The starting design is a nanobody of 122 residues, modelled against holo-[acyl-carrier-protein] synthase from Heliobacteriaceae. All structures and binding effects described here are computed, not measured. Residues are numbered sequentially along each chain, not by an antibody scheme.

Target sequence: MDSMAVGCDIVEISRIREAAQRHPRFLRRVFSPAEIAECESRPNPWQSFAARFAAKEAVIKALPAGCSPALTEMEVLRDPAGKPQLFFTGAAAGLVEKSGWNGWSVSLSHDRDHAIATVIAWRTKREEAMRCDL

Starting nanobody: QVQLQESGGGLVQAGGSLRLSCAASGNKISLYNVGWYRQAPGKEREFVAGIRRSGSTNYADSVKGRFTISRDNAKNTVYLQMNSLKPEDTAVYYCAVGKFTSFDLGELMDYWGQGTQVTVSS

The predicted pose of the binder on its target:
């Protein structure tokens, strides 16, 4: 049984921008309201949208075959320190819990033309030895 | 580049079956994730079924248990077996290929077929 899984994806930023420009509902179909608000607060939001799309694709690649959570239910949001974090909501939370992965980490990067995301999932050891020095 | 040609559509009575084919030329179908989508008159196009390069499959809730997607790499073709057809399944069916694993986003598919009509009468 593997203790870790990894997913990675790269996407052209222009593909996300052009899809959103041609299809008015595209952003709401892919991103949660919180993600949209966070990305649109940036001077160039398309890098941020593309990186989060790559992260969602990377999550799907790290999950077992046939497990495909809704895109809006895999949220990538920055914590107060500015570090990207993964959150699972709605039905996706149940799917991820059934997968057995209880820890997740994500890293995002981009250059002028592309965004990349890497996701690691792991199982935390559930049993803790009770210390009873009797 | 790849060109996609759907076939196998037609008129069928409710409860009947059809098998759609999506034949690829210009490149190997095995290089792509493949999705079937459908569009009824006056409605938005919706995802039906998809098969990834890995062989894993996804189905819309409305077709689970009735439709089966499969791929034959030797024939460079993807199939959609449609059983227990209902009048609500009436639509033009399109196949599409892309690199992304998310099928909900037809906007991000790379190449589309021209579509084949499926009509289910009561």

The nanobody sits on a largely helical surface, mainly through CDR3. Its Phe100, Leu105 and Leu108 cover a hydrophobic patch around the target's Phe26 and Phe53, while its Thr101 and Ser102 hydrogen-bond to target Glu57 through both backbone and side chain. Binder Glu107 and Asp110 form salt bridges with target Arg29 and Arg15, respectively. From CDR2, Ser56 rests against target Ala65.

## Trial 1: Positions 56, 58 and 100

S56G/N58H/F100A leaves predicted binding about the same, and the starting design stays. Gly56 loses the contact with target Ala65, and His58, like the asparagine, only grazes the target's Gly66 and Ser68. Ala100 gives up the ring's packing against target Val11, Phe53 and Glu57. The contacts do not explain why these losses cost so little.

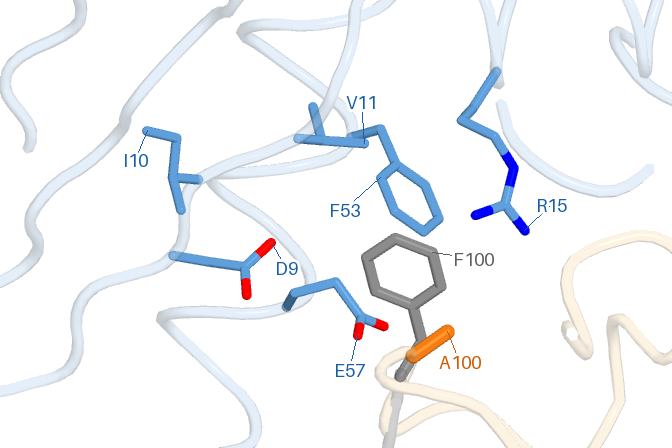
F100A beside target Val11, Phe53 and Glu57, with the old side chain gray, the new one orange and target residues blue. Throughout, dashed lines are the polar contacts of just the one model drawn; the description keeps to bonds found in a majority of the models.

## Trial 2: Positions 101 and 102

With T101I/S102A, predicted binding is again little changed, and neither replacement is kept. Both positions lose their side-chain hydrogen bonds to target Glu57 but retain the backbone ones. Ile101 adds packing against target Ile60, while binder Leu105 leaves target Phe26. The hydroxyls appear dispensable, perhaps because the backbone does the anchoring.

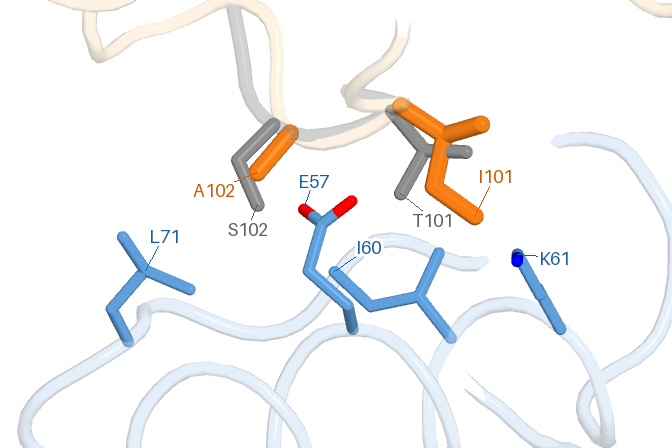
T101I/S102A with target Glu57, Ile60, Lys61 and Leu71.

## Trial 3: Positions 105 and 110

L105I/D110S is a poorer predicted binder than the starting design and is dropped. Isoleucine, which branches closer to the backbone than leucine, still reaches the target's Phe53 and Leu71 but misses Phe26 and Val30. Neutral Ser110 cannot keep the salt bridge to target Arg15, and binder Ser102 loses its side-chain bond to target Glu57. Either replacement could be responsible.

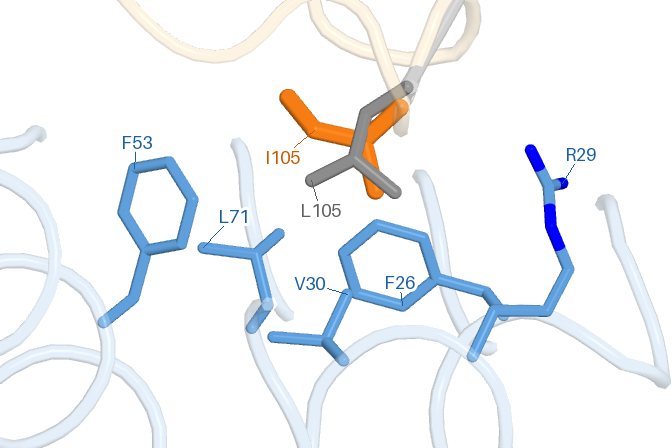
L105I among target Phe26, Val30, Phe53 and Leu71.

## Trial 4: Positions 102 and 109

S102T/M109F gives a better predicted binder, which becomes the best design so far. Thr102 keeps the backbone bond to target Glu57 and the packing on Leu71, though not serine's side-chain bond. Phe109, like the methionine, makes no steady contact.

Elsewhere, binder Asn58, Thr101 and Leu108 gain packing on target Gly66, Ile60 and Ala19, respectively, while binder Phe100 and Leu105 lose some of theirs. The benefit may come from the loop settling differently, and cannot be assigned to one replacement.

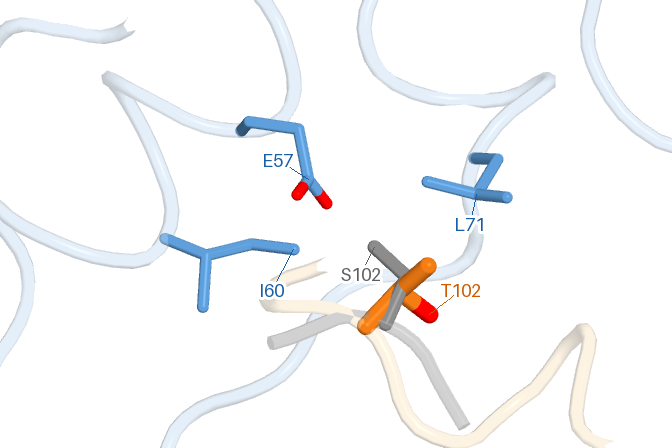
S102T near target Glu57, Ile60 and Leu71.

## Trial 5: Positions 102, 104 and 107

A far poorer predicted binder results from T102L/D104N/E107F, so all are discarded. Leu102 extends its packing to target Phe53, Glu57 and Ile60, and Phe107 lies against target His23 and Phe26. However, Asn104 loses the backbone hydrogen bond to target Arg29, and Phe107 cannot form glutamate's salt bridge with it. Added hydrophobic contact plausibly fails to make up for leaving this arginine without its partners.

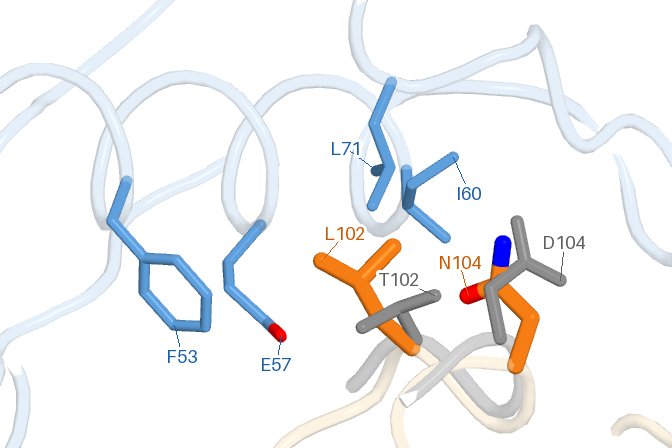
T102L/D104N with target Phe53, Glu57, Ile60 and Leu71.

## Trial 6: Positions 57, 102 and 105

T57S/T102Q/L105R is a much poorer predicted binder and is not kept. It has no reliable modelled position, so its contacts cannot be read. Previously, Thr57 only brushed target Gly66, Thr102 sat on target Leu71, and Leu105 nestled among target Val30, Phe53 and Leu71. A charged arginine in that hydrophobic site is a likely problem, although it is not tested alone.

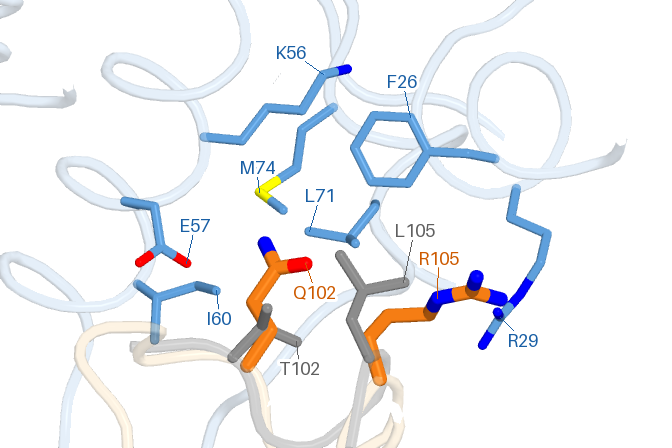
L105R/T102Q laid onto the earlier design's pose, near target Phe26, Arg29, Glu57 and Leu71.

## Trial 7: Positions 99 and 101

K99V/T101E makes the nanobody a better predicted binder, and both replacements are carried forward. Val99 lightly touches target Arg15, where lysine had no steady contact. Glu101 loses threonine's side-chain hydrogen bond but keeps the backbone bond to target Glu57 and the packing on Glu57, Ile60 and Lys61. Binder Phe100 regains target Val11 and Glu57, while binder Leu108 leaves target Ala19.

Both replacements make the loop more negative, which may suit the nearby arginine and lysine of the target, although no new salt bridge appears.

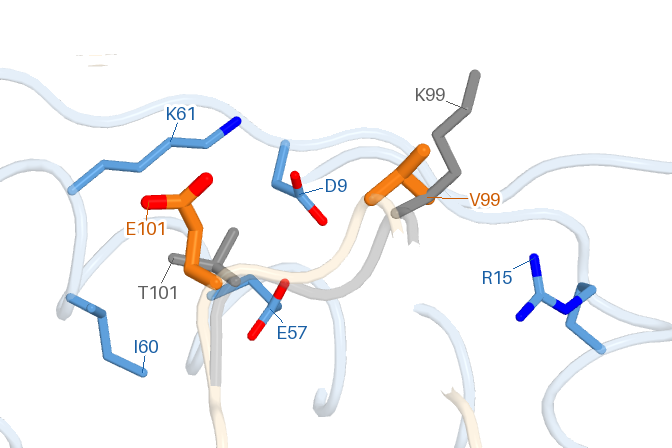
K99V/T101E with target Arg15, Glu57, Ile60 and Lys61.

## Trial 8: Positions 100, 108 and 110

Compared with the best design so far, F100W/L108T/D110N is a far poorer predicted binder and is set aside. No dependable pose emerges. Tryptophan may crowd the site that Phe100 occupied by target Val11 and Phe53, threonine offers less hydrophobic surface than leucine to target Phe26 and Phe53, and asparagine lacks the charge that paired with target Arg15. These possible causes cannot be separated.

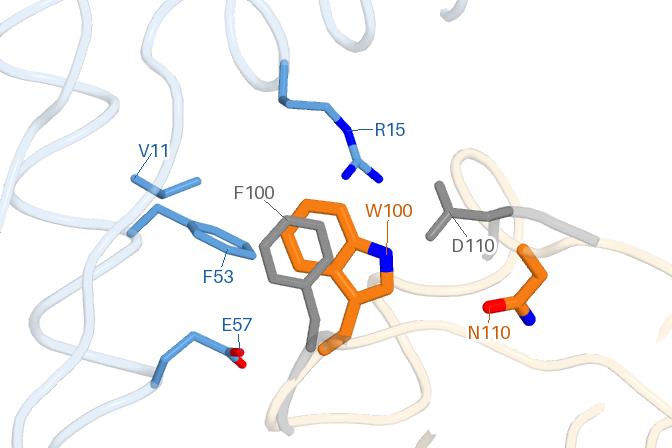
F100W/D110N laid onto the earlier design's pose, beside target Val11, Arg15, Phe53 and Glu57.

## Trial 9: Positions 58 and 101

N58L/E101D yields a much poorer predicted binder, leaving the best design so far unchanged. The nanobody adopts a different pose, in which Leu58 lacks even asparagine's light touch on the target. Asp101 leaves target Glu57, Ile60 and Lys61 and instead makes a backbone hydrogen bond to Arg29. Aspartate holds its charge closer to the backbone than glutamate does, which may be unfavorable next to the target's acidic Glu57.

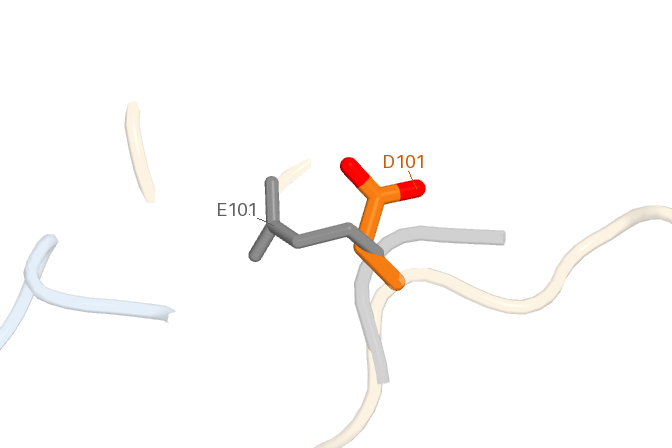
E101D, with the old binder laid onto the new pose and no target residue close enough to draw.

## Trial 10: Positions 58, 107 and 108

N58L/E107D/L108I is a better predicted binder and takes over as the best design so far. Leu58 packs against target Gly66 and Ser68, which asparagine only skimmed. Asp107 leaves target His23 but preserves the salt bridge to Arg29. Ile108 keeps target Phe26 and gains His23, giving up Phe53 and the backbone bond to Arg15. Binder Phe109 now lies against target Arg15, Ala19 and Phe26, while binder Asp110 loses its salt bridge.

The new packing may outweigh the lost polar bonds. Since N58L is accommodated here, E101D is the likelier cause of the previous trial's result.

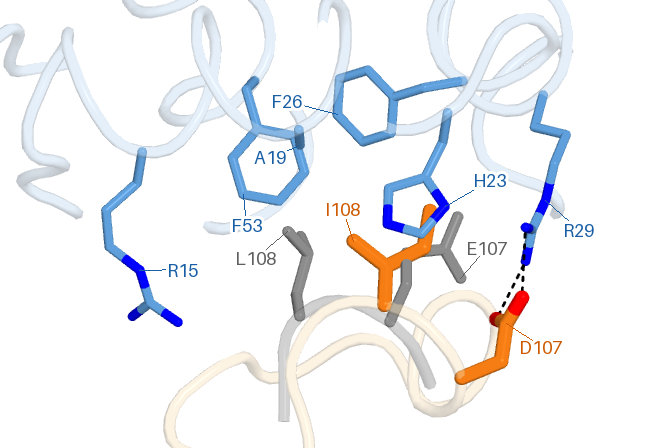
E107D/L108I with target Arg15, Ala19, His23, Phe26 and Arg29.

## Trial 11: Positions 56 and 100

S56A/F100Y is neither a clearly better nor a clearly poorer predicted binder, and is not adopted. Ala56 rests on target Ala65 just as serine did. Tyr100 loses target Val11 but keeps the other packing and adds a hydrogen bond to Arg15, while binder Leu105 regains target Phe26. The site seems to accept either ring.

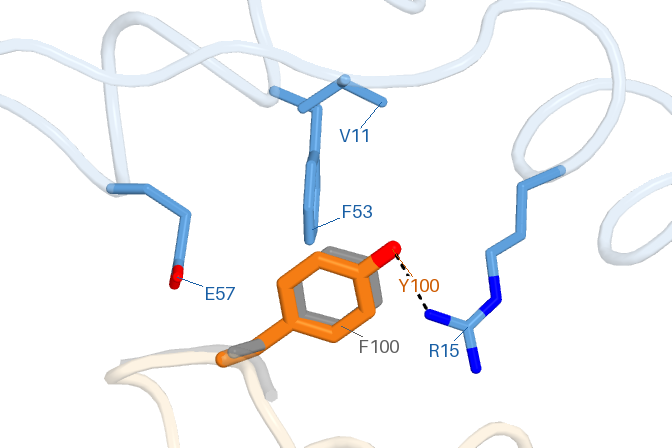
F100Y beside target Val11, Arg15, Phe53 and Glu57.

## Trial 12: Positions 57, 100 and 109

T57N/F100I/F109R produces a far poorer predicted binder and is dropped. The pose changes, and Asn57 loses threonine's faint contact with the target. Ile100 keeps target Phe53 and Glu57 but exchanges Val11 and Arg15 for Leu71. Arg109 makes only a backbone bond to target Arg15, losing the ring's packing. A positive charge near that arginine may contribute, but the replacements are not isolated.

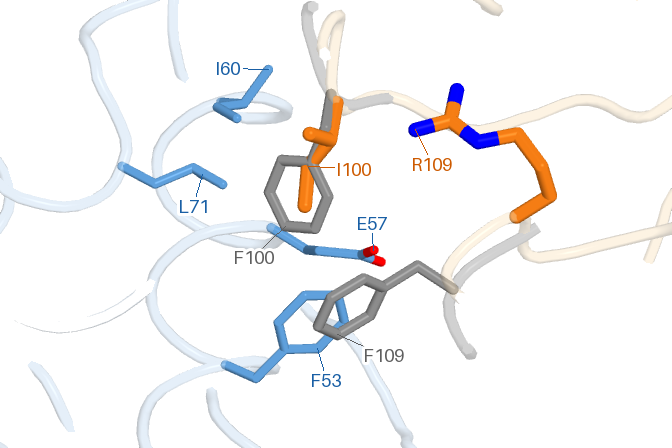
F100I/F109R, with the old binder laid onto the new pose, near target Phe53, Glu57, Ile60 and Leu71.

## Trial 13: Positions 102 and 109

With T102L/F109Y, the nanobody is a much poorer predicted binder, and neither replacement stays. Leu102 again broadens its packing to target Phe53, Glu57 and Ile60, and binder Asp110 recovers its salt bridge. Tyr109, however, loses phenylalanine's hold on target Arg15, Ala19 and Phe26, perhaps because its hydroxyl fits poorly there. Leu102 is also suspect, since both variants containing it fare badly despite its extra contacts.

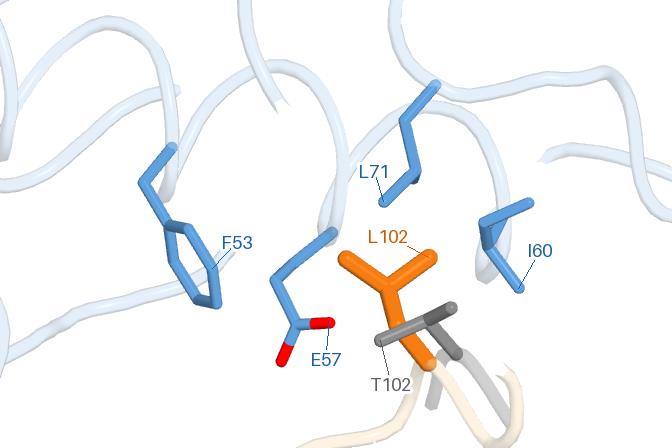
T102L among target Phe53, Glu57, Ile60 and Leu71.

## Trial 14: Positions 57, 101 and 105

T57H/E101D/L105E is a far poorer predicted binder and is not carried forward. In a different pose, neither His57 nor Asp101 touches the target steadily. Glu105 abandons target Val30, Phe53 and Leu71 and merely brushes His23. Burying a charge in that patch would be costly, but Asp101, again accompanied by a changed pose, could equally be responsible.

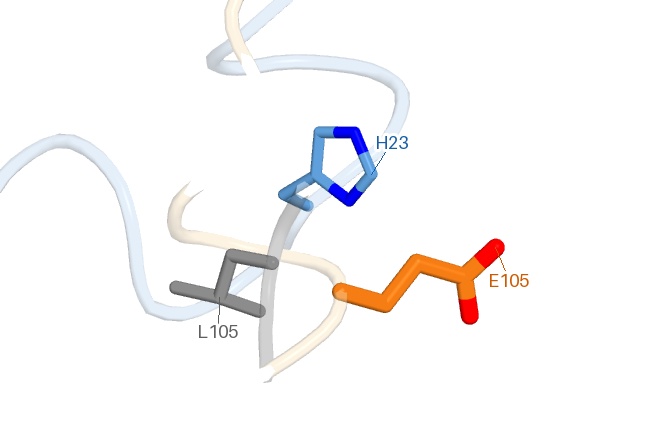
L105E near target His23, with the old binder laid onto the new pose.

## Trial 15: Positions 100 and 104

F100K/D104E leaves a much poorer predicted binder, so the best design so far stands. Lys100 retains most of the ring's packing, forms a salt bridge with target Asp9 and hydrogen-bonds to the backbone of target Ile10. Glu104 keeps the backbone bond to target Arg29. Yet the pose shifts, and binder Asp107 loses its salt bridge to that arginine, while binder Leu58 and Glu101 lose some packing. The new bonds appear to come at the expense of the established fit.

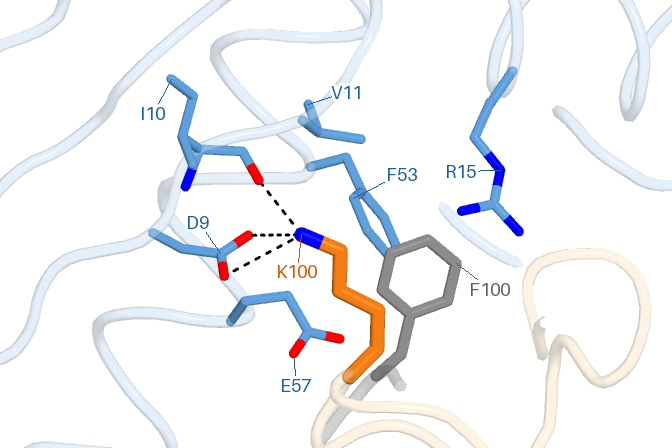
F100K with target Asp9, Ile10, Val11, Phe53 and Glu57.

## The resulting design

The best design overall comes from trial 10 and carries N58L/K99V/T101E/S102T/E107D/L108I/M109F. It is a far better predicted binder than the start, with a confidently modelled interface.

Final nanobody: QVQLQESGGGLVQAGGSLRLSCAASGNKISLYNVGWYRQAPGKEREFVAGIRRSGSTLYADSVKGRFTISRDNAKNTVYLQMNSLKPEDTAVYYCAVGVFETFDLGDIFDYWGQGTQVTVSS

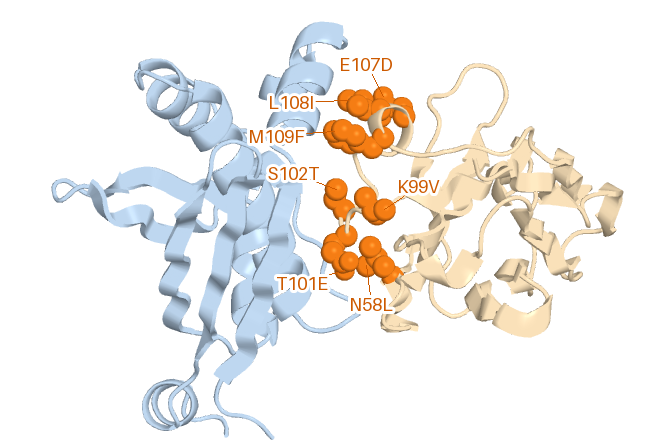
The final complex, with the target pale blue, the binder pale orange and side chains that differ from the start as orange spheres.

## What this target wants

The predictions favor a CDR3 that covers the target's hydrophobic patch and is anchored by polar bonds at its edges. The cover comes from binder Leu105 against target Val30, Phe53 and Leu71, and from binder Ile108 and Phe109 around target Phe26. Binder position 100 accepts phenylalanine or tyrosine, and even alanine in one variant. In CDR2, Leu58 adds packing on the target's Gly66 and Ser68 loop.

For anchoring, the predictions favor backbone hydrogen bonds from binder positions 101 and 102 to target Glu57, with glutamate at 101 and a small residue such as threonine at 102. Target Arg29 is best met by the backbone of binder Asp104 and an acidic side chain at 107. The salt bridge from binder Asp110 appears dispensable.

The predictions argue against a charge at binder position 105, aspartate at 101, leucine or glutamine at 102, arginine or tyrosine at 109, and tryptophan, isoleucine or lysine at 100. Each was tried only alongside other replacements, so these are cautions rather than individual verdicts.